The binder covers a mostly helical surface of the HTH-type transcriptional regulator MhqR, where hydrophobic side chains lie among lysines, glutamates and glutamines. It is an antibody Fv, with a heavy chain (HC) and a light chain (LC). All structures and binding outcomes here come from computation, not experiment.

Target sequence: MAENLSLKAFVVLMKSSKTIQERVKQDIQSYGMKTSEFAILETLFHKGRQTVRQISEAVLINTGSITYVIDKLETKGLLEREHCKEDRRVVYIQITNKGTELMQEIFPKHQQVIEDLFEGVSKEDMRVVIETLKKVGLKA

Starting design: VH: QVQLVQSGAEVKKPGASVKVSCKAFGYTFTDHVIHWVRQAPGQGLEWVGWISPRFDFLNYAQKFQGRVTMTRDTSISTAYMELSRLRSDDTAVYYCARRDKKKWALDIWGQGTMVTVSS VL: DIQMTQSPSSVSASVGDRVTIACRASESIKSYLNWYQQRPGKAPQLLIYAASKLHSGVPSRFSGSGSGTDFTLTINSLQPEDFATYYCQQNRVVPMTFGGGTKLEIK

A model of the two together, with the target as the first chain:
Amino acid sequence: MAENLSLKAFVVLMKSSKTIQERVKQDIQSYGMKTSEFAILETLFHKGRQTVRQISEAVLINTGSITYVIDKLETKGLLEREHCKEDRRVVYIQITNKGTELMQEIFPKHQQVIEDLFEGVSKEDMRVVIETLKKVGLKA
Amino acid sequence: QVQLVQSGAEVKKPGASVKVSCKAFGYTFTDHVIHWVRQAPGQGLEWVGWISPRFDFLNYAQKFQGRVTMTRDTSISTAYMELSRLRSDDTAVYYCARRDKKKWALDIWGQGTMVTVSS
Amino acid sequence: DIQMTQSPSSVSASVGDRVTIACRASESIKSYLNWYQQRPGKAPQLLIYAASKLHSGVPSRFSGSGSGTDFTLTINSLQPEDFATYYCQQNRVVPMTFGGGTKLEIK
Repeated sequence: MAENLSLKAFVVLMKSSKTIQERVKQDIQSYGMKTSEFAILETLFHKGRQTVRQISEAVLINTGSITYVIDKLETKGLLEREHCKEDRRVVYIQITNKGTELMQEIFPKHQQVIEDLFEGVSKEDMRVVIETLKKVGLKA
Repeated sequence: QVQLVQSGAEVKKPGASVKVSCKAFGYTFTDHVIHWVRQAPGQGLEWVGWISPRFDFLNYAQKFQGRVTMTRDTSISTAYMELSRLRSDDTAVYYCARRDKKKWALDIWGQGTMVTVSS
Repeated sequence: DIQMTQSPSSVSASVGDRVTIACRASESIKSYLNWYQQRPGKAPQLLIYAASKLHSGVPSRFSGSGSGTDFTLTINSLQPEDFATYYCQQNRVVPMTFGGGTKLEIK
């Protein structure tokens, strides 16, 4: 079989990523949330407080667009802004107790949805996939 | 003891609006999402939408976008569904139902509110 | 939207019979399927959640099975109070959708 494995791997990666992203979006919508809202809350829930730039880099949303979503979530009481006492120009974003309770309620179902995507894939194969994609992604 | 009690039957003319209430008893209202489901006479169940009383997230079925508004008043443990620009095919029993957060299923239903739309 | 198809639309059976009701989803819903019972003139009541788990207080003669697209509700020893319409409902994606119902009539 004289296939170009690099081209085949690229196509398979892009198609699988699209399929996975569509399924994850459907799950997030079932909580009444937009993907951007969930991504911000998930980042804060797992990583703790972050600056606006740190969130923007984590969720691949430009700074201007992310501010609108942060304002919306703050109005709902799910996150809050905190100015750094040492440098007032630095603004941290942190999840509130209300936001934590929301994420604790929905994240077990979200985790199950993610696990279901890999049903039938052995742990050994998953480790190989993770390491292989890290090699490719870190070089890029 | 846990129950949802809905407002009484309504008769409306086409083009009017109706607002159905759903009051929760015997549990912490803000702990559970409230769904609205309707059933036309002799027909099956149709999902209208849901609201989270605590987090104020909601979804409306596409069919009702622009005509339905779901709200709540947490101080009196009450959810509301308002449907505007009523048509004769909106004639149905409208149910509110609580979603159990662990089961992800509608475990407590109101008694239903008959809304009749006729000229 | 995920369409839920129930069969049969109605069934007539005697007390003591075993009755099976089918529900098919237009795409995989894994185990995110619930069953409800609606007696004439009453609101629906939850019977089964997560495809196979009995809701509190539901008699053990009711059981649910299936995953993916094909699901079954079974009543192993039909009782007079089981005269009702039964609905399946998927809760994997919005919009939440119900099957068309299966009316169970006692002979």

Numbering runs sequentially along each chain rather than by an antibody scheme. Binder residues carry HC or LC, and residues without a prefix belong to the target.

In the starting model, CDR-H2 lies against Q29, Y31 to M33, K76, L78, K98, E101 and L102. CDR-H3 reaches Y31, E105 and K109. The LC loops cover R23, Q26, S30, K109, D116 and E119.

## Mutant 1: LC Y32W

Carrying LC Y32W in CDR-L1, the binder is predicted to far outperform the starting design. The tyrosine rests against K109, while the tryptophan reaches both K109 and Q112. HC W104 also picks up I106, although LC N91 loses its backbone hydrogen bond to K109 and LC R92 stops packing against R23. The larger ring probably covers more of the long lysine and glutamine side chains, outweighing those losses. The mutation is kept.

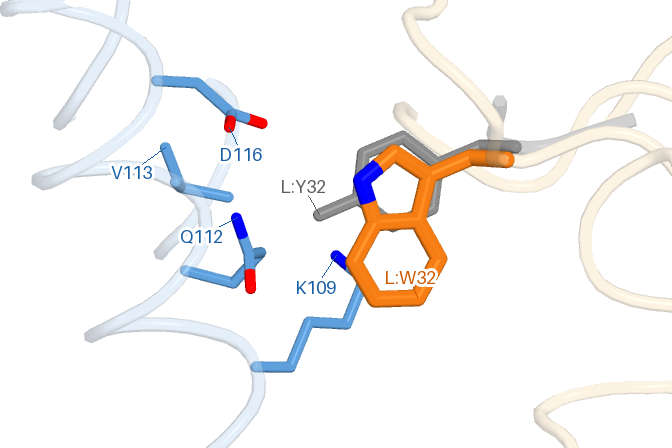
LC Y32W, with the old side chain in gray, the new one in orange and target residues K109, Q112, V113 and D116 in blue. Each close-up shows one of several predicted models, with close polar atoms joined by dashes; the discussion ignores those that don't recur across predictions.

## Mutant 2: HC R54Y

With HC R54Y in CDR-H2, predicted binding comes out far weaker than for the best design so far. The arginine makes a salt bridge with E101 and a backbone hydrogen bond to K98. The mutant cannot be placed reliably on the target, so its contacts are unknown, but a neutral tyrosine cannot replace that charge pair. The arginine stays.

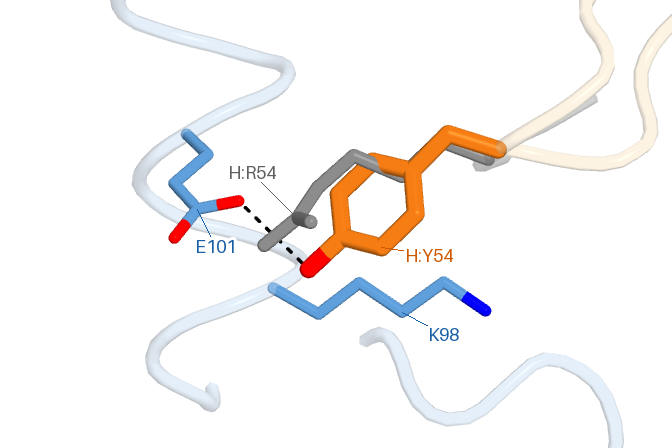
HC R54Y beside target residues K98 and E101.

## Mutant 3: LC W32L

The computed verdict on LC W32L is greatly reduced binding. The tryptophan spans K109 and Q112, whereas the leucine version yields no trustworthy complex. Since tyrosine also supports a modelled interface, this position seems to need a broad, flat ring that a short branched chain cannot imitate. LC W32 is retained.

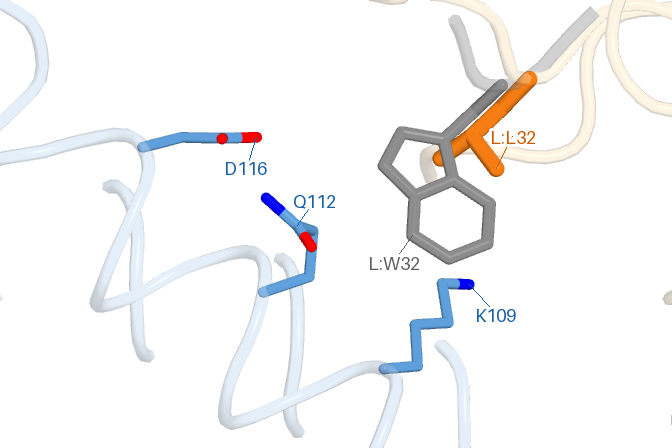
LC W32L with target residues K109, Q112 and D116.

## Mutant 4: LC K30Y

The LC K30Y mutant, set against the best design so far, is predicted to be a stronger binder. This CDR-L1 position gives up a salt bridge with E119, keeps its contact with D116 and gains a hydrogen bond to R23. Nearby, LC W32 adds V113 and LC R92 forms a hydrogen bond to Q26. A neutral ring may sit more comfortably near the positive R23 than lysine does. The mutation is carried forward.

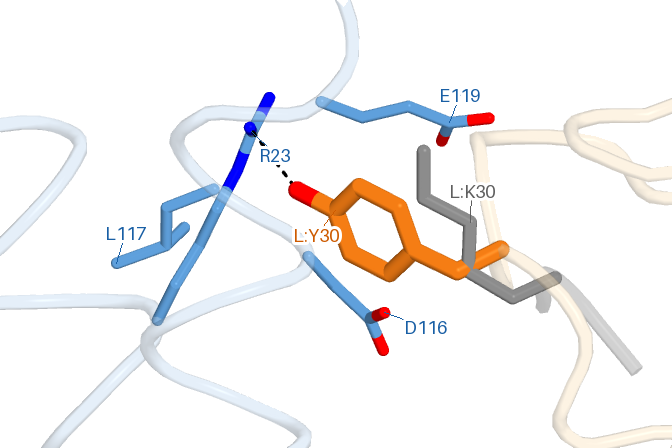
LC K30Y among target residues R23, D116, L117 and E119.

## Mutant 5: HC W104D

Given HC W104D in CDR-H3, the binder is expected to engage the target much less readily. The tryptophan lies against Y31, I106 and K109, linking two separate stretches of the target. No dependable binding position emerges with aspartate, probably because a small charged group cannot cover this largely nonpolar patch, even with K109 close by. The mutation is dropped.

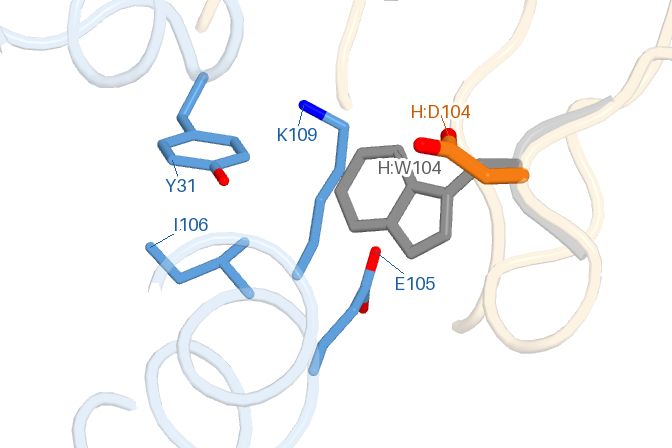
HC W104D overlaid on the earlier design's pose, with target residues Y31, E105, I106 and K109.

## Mutant 6: HC F57S, HC K101E, LC N91D, LC R92S

The sequence containing HC F57S, HC K101E, LC N91D and LC R92S is predicted to bind far more loosely. Beforehand, HC F57 in CDR-H2 touches G32, M33, K76, L78 and L102, and HC K101 in CDR-H3 lies against E105. In CDR-L3, LC N91 grazes K109 and LC R92 hydrogen-bonds to Q26.

The mutant's placement is too uncertain to show new contacts. Lost hydrophobic packing and an acid next to E105 are both plausible costs, but no single mutation can be blamed. None is kept.

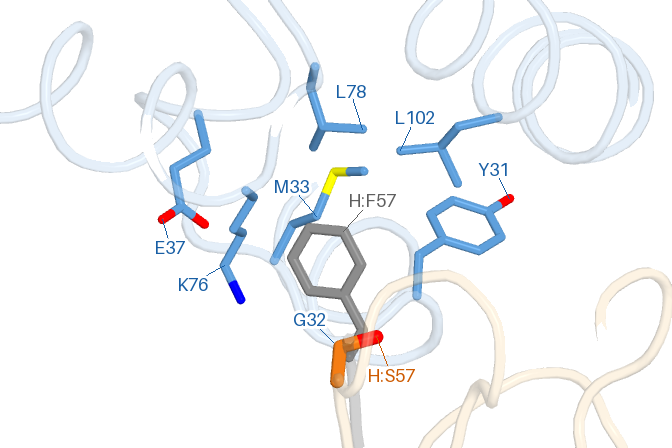
HC F57S overlaid on the earlier design's pose, near target residues G32, M33, K76, L78 and L102.

## Mutant 7: HC R54E

Modelled with HC R54E, the binder underperforms the best design so far. The arginine's salt bridge with E101, along with its packing and backbone hydrogen bond to K98, gives way to a salt bridge with K98. HC F55 trades E101 for L78, and HC D56 loses its backbone hydrogen bond to K76. Unlike tyrosine, glutamate finds a charged partner, which may explain the milder setback. HC R54 remains.

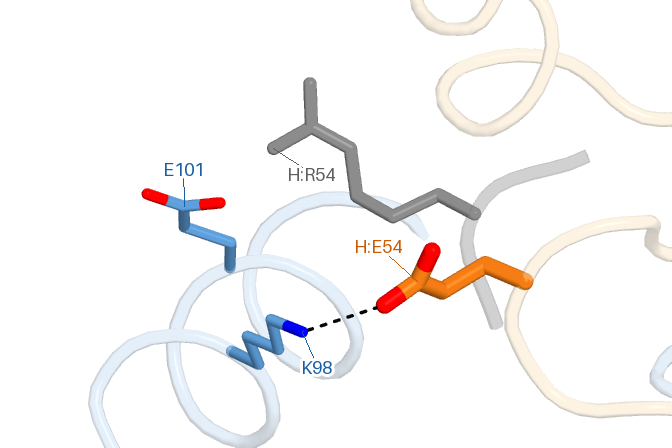
HC R54E with target residues K98 and E101.

## Mutant 8: HC W104Y

With HC W104Y, computed binding comes out weaker than for the best design so far. Tyrosine holds on to K109 but loses Y31 and I106. It costs less than aspartate does, which suggests that a single ring does part of the job while the full indole is needed to span the patch. The tryptophan stays.

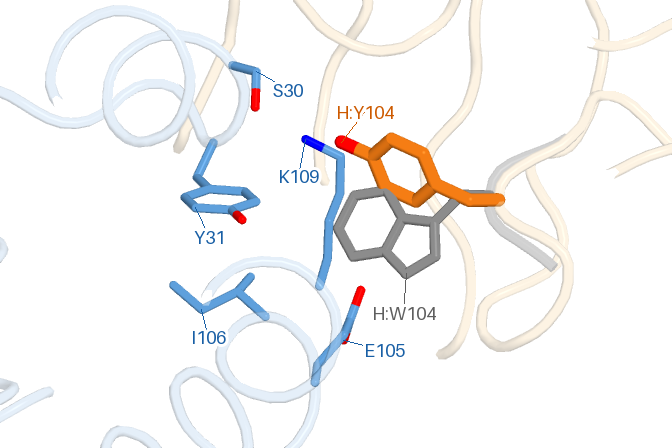
HC W104Y facing target residues S30, Y31, E105, I106 and K109.

## Mutant 9: HC F57L, HC R99Q, LC Y30F, LC R92L

The verdict on HC F57L, HC R99Q, LC Y30F and LC R92L together is improved predicted binding. HC L57 keeps only L102 from the phenylalanine's contacts, and HC D56 loses its backbone hydrogen bond to K76. In CDR-H3, HC R99 only brushes S30 and E105, and the glutamine makes no lasting contact. LC F30 gives up the hydrogen bond to R23 but packs against L117 as well as D116. LC L92 exchanges the hydrogen bond to Q26 for contact with V113, and removes a positive charge near R23.

Less repulsion and more nonpolar contact on the LC side could outweigh the losses, though the individual effects cannot be separated. All four mutations are carried forward.

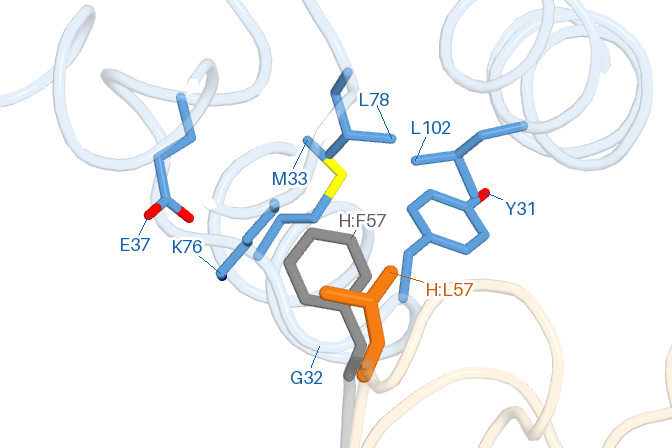
HC F57L with target residues G32, M33, K76, L78 and L102.

## Mutant 10: HC L57W

The HC L57W mutant, compared with the best design so far, is a much weaker binder in the prediction. Tryptophan adds G32, M33 and K76 to the leucine's contact with L102. However, HC N59 loses its hydrogen bond to the Q29 backbone, and HC F55 shifts from E101 to L78. The bulky ring may displace its CDR-H2 neighbors, although the contacts do not fully explain so large a drop. The leucine stays.

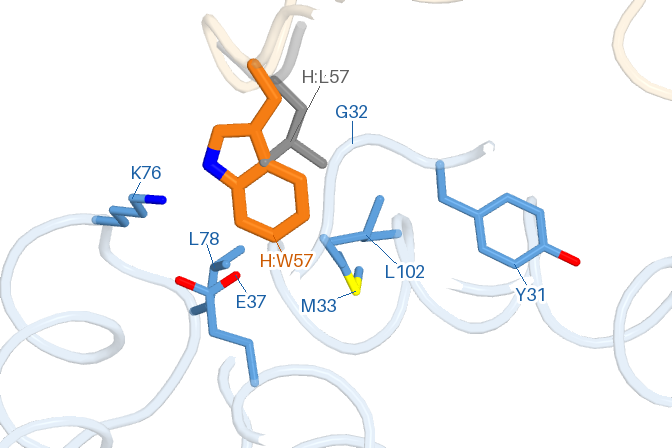
HC L57W near target residues G32, M33, K76, L78 and L102.

## Mutant 11: HC F55L, HC L57D, LC S28T, LC V93S

Given HC F55L, HC L57D, LC S28T and LC V93S, the binder is predicted to bind far less readily. Before the change, HC F55 lies against K98, E101 and L102, and HC L57 also meets L102. LC S28 in CDR-L1 makes a backbone hydrogen bond to R23, and LC V93 in CDR-L3 touches Q26. The mutant settles into no clear arrangement on the target. Shrinking one partner of L102 and charging the other may be responsible, but the LC mutations could also contribute. The set is discarded.

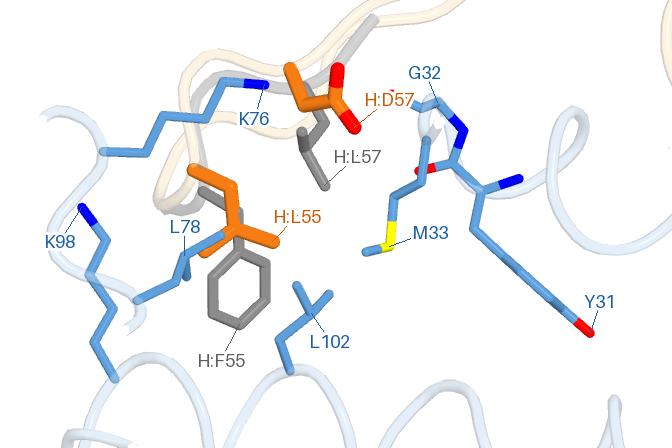
HC F55L and HC L57D overlaid on the earlier design's pose, with target residues K76, L78, K98 and L102.

## Mutant 12: LC V93Y

The sequence containing LC V93Y is expected to bind about as tightly as the best design so far. Tyrosine keeps the valine's contact with Q26 and extends to D27, while LC L92 gains a backbone hydrogen bond to K109. These additions bring no clear benefit, perhaps because covering polar residues also means stripping away their water. The valine is retained.

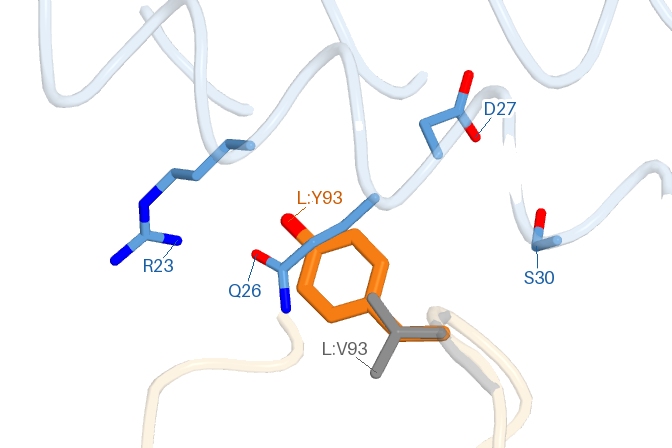
LC V93Y beside target residues R23, Q26, D27 and S30.

## Mutant 13: HC F55W, HC L57K, LC V93L, LC M96G

Modelled with HC F55W, HC L57K, LC V93L and LC M96G, the binder falls far short of the best design so far. HC F55 and HC L57 share L102, LC V93 meets Q26, and LC M96 in CDR-L3 has only a glancing contact with S30. There is no credible complex from which to read the new contacts. Extra bulk and charge near L102 may be unfavorable, and glycine may loosen CDR-L3, but neither idea is tested alone. None of the mutations is adopted.

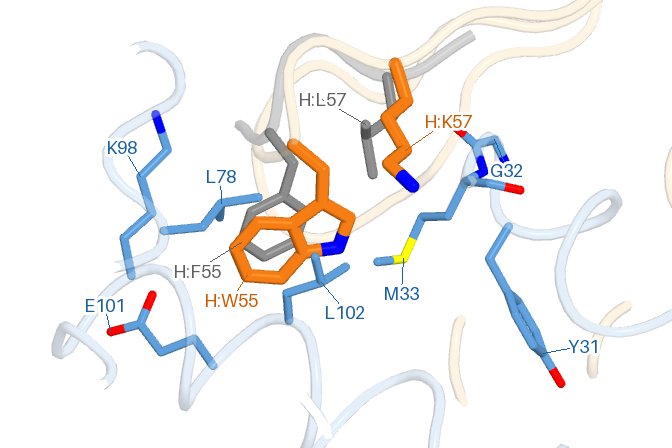
HC F55W and HC L57K overlaid on the earlier design's pose, with target residues L78, K98, E101 and L102.

## Mutant 14: HC R54Y, HC L57F, HC W104P, LC V94F

With HC R54Y, HC L57F, HC W104P and LC V94F, predicted binding comes out far weaker. The set removes the arginine paired with E101 and the tryptophan covering Y31, I106 and K109. It also enlarges HC L57 next to L102 and LC V94, in CDR-L3, next to S30. The binding geometry is unresolved. The result agrees with the single mutations of HC R54 and HC W104, without showing which change costs most. The design stays as it is.

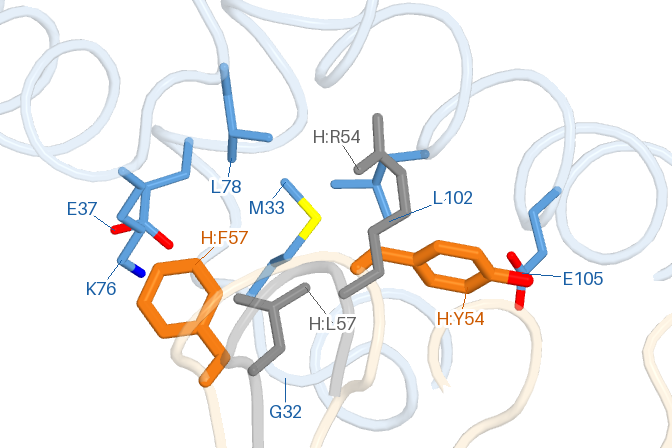
HC L57F and HC R54Y overlaid on the earlier design's pose, with target residues M33, K76, L78, L102 and E105.

## Mutant 15: HC V33W, HC L58I, HC Q99R, LC F30Y

The computed verdict on HC V33W, HC L58I, HC Q99R and LC F30Y is essentially unchanged binding. In CDR-H1, where valine has no persistent contact, HC W33 reaches Y31 and I106 and hydrogen-bonds to E105. HC R99 adds a salt bridge with E105, and HC I58 skims G32 just as the leucine does. LC Y30 keeps D116 but loses L117. LC L92 gains a backbone hydrogen bond to K109, while HC R54 loses its own to K98. Gains and losses may cancel, and the set is not carried forward.

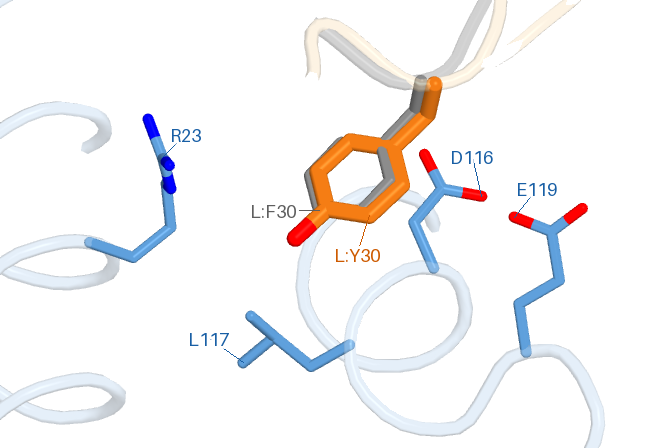
LC F30Y with target residues R23, D116, L117 and E119.

## The best design overall

Mutant 9 ranks highest, with predicted binding far better than the start and a confidently modelled interface. It differs from the start by HC F57L, HC R99Q, LC K30F, LC Y32W and LC R92L.

Final design: VH: QVQLVQSGAEVKKPGASVKVSCKAFGYTFTDHVIHWVRQAPGQGLEWVGWISPRFDLLNYAQKFQGRVTMTRDTSISTAYMELSRLRSDDTAVYYCARQDKKKWALDIWGQGTMVTVSS VL: DIQMTQSPSSVSASVGDRVTIACRASESIFSWLNWYQQRPGKAPQLLIYAASKLHSGVPSRFSGSGSGTDFTLTINSLQPEDFATYYCQQNLVVPMTFGGGTKLEIK

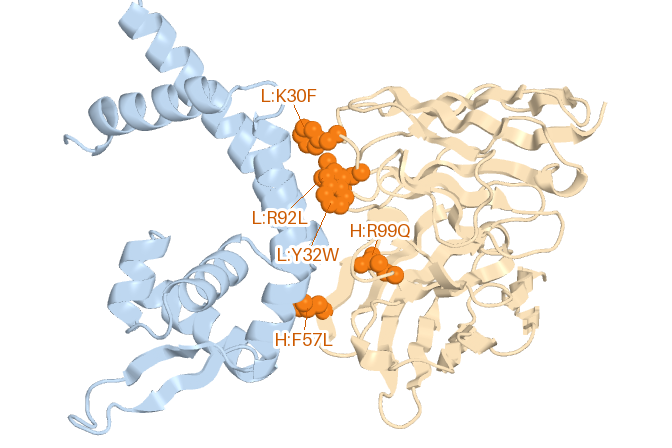
The final complex, with the target in pale blue, the binder in pale orange and side chains that differ from the start as orange spheres.

## What MhqR wants from a binder

The predictions favor two tryptophans around K109. HC W104 also covers Y31 and I106, while LC W32 covers Q112 and V113 and hydrogen-bonds to D116. In CDR-H2 they favor HC R54 paired with E101, and moderately sized hydrophobic residues, HC F55 and HC L57, against L102.

An aromatic ring is preferred to lysine at LC position 30, near D116 and L117. Leucine at LC position 92 appears to suit V113, though its support comes only from a combined mutant. LC position 93 accepts valine or tyrosine about equally.

The predictions argue against shrinking either tryptophan, replacing HC R54, or putting tryptophan at HC position 57. Polar and charged residues at that position appear only in combinations that fare badly, so they warrant caution. Extra contacts alone are a poor reason to keep a mutation, especially when neighboring hydrogen bonds are lost.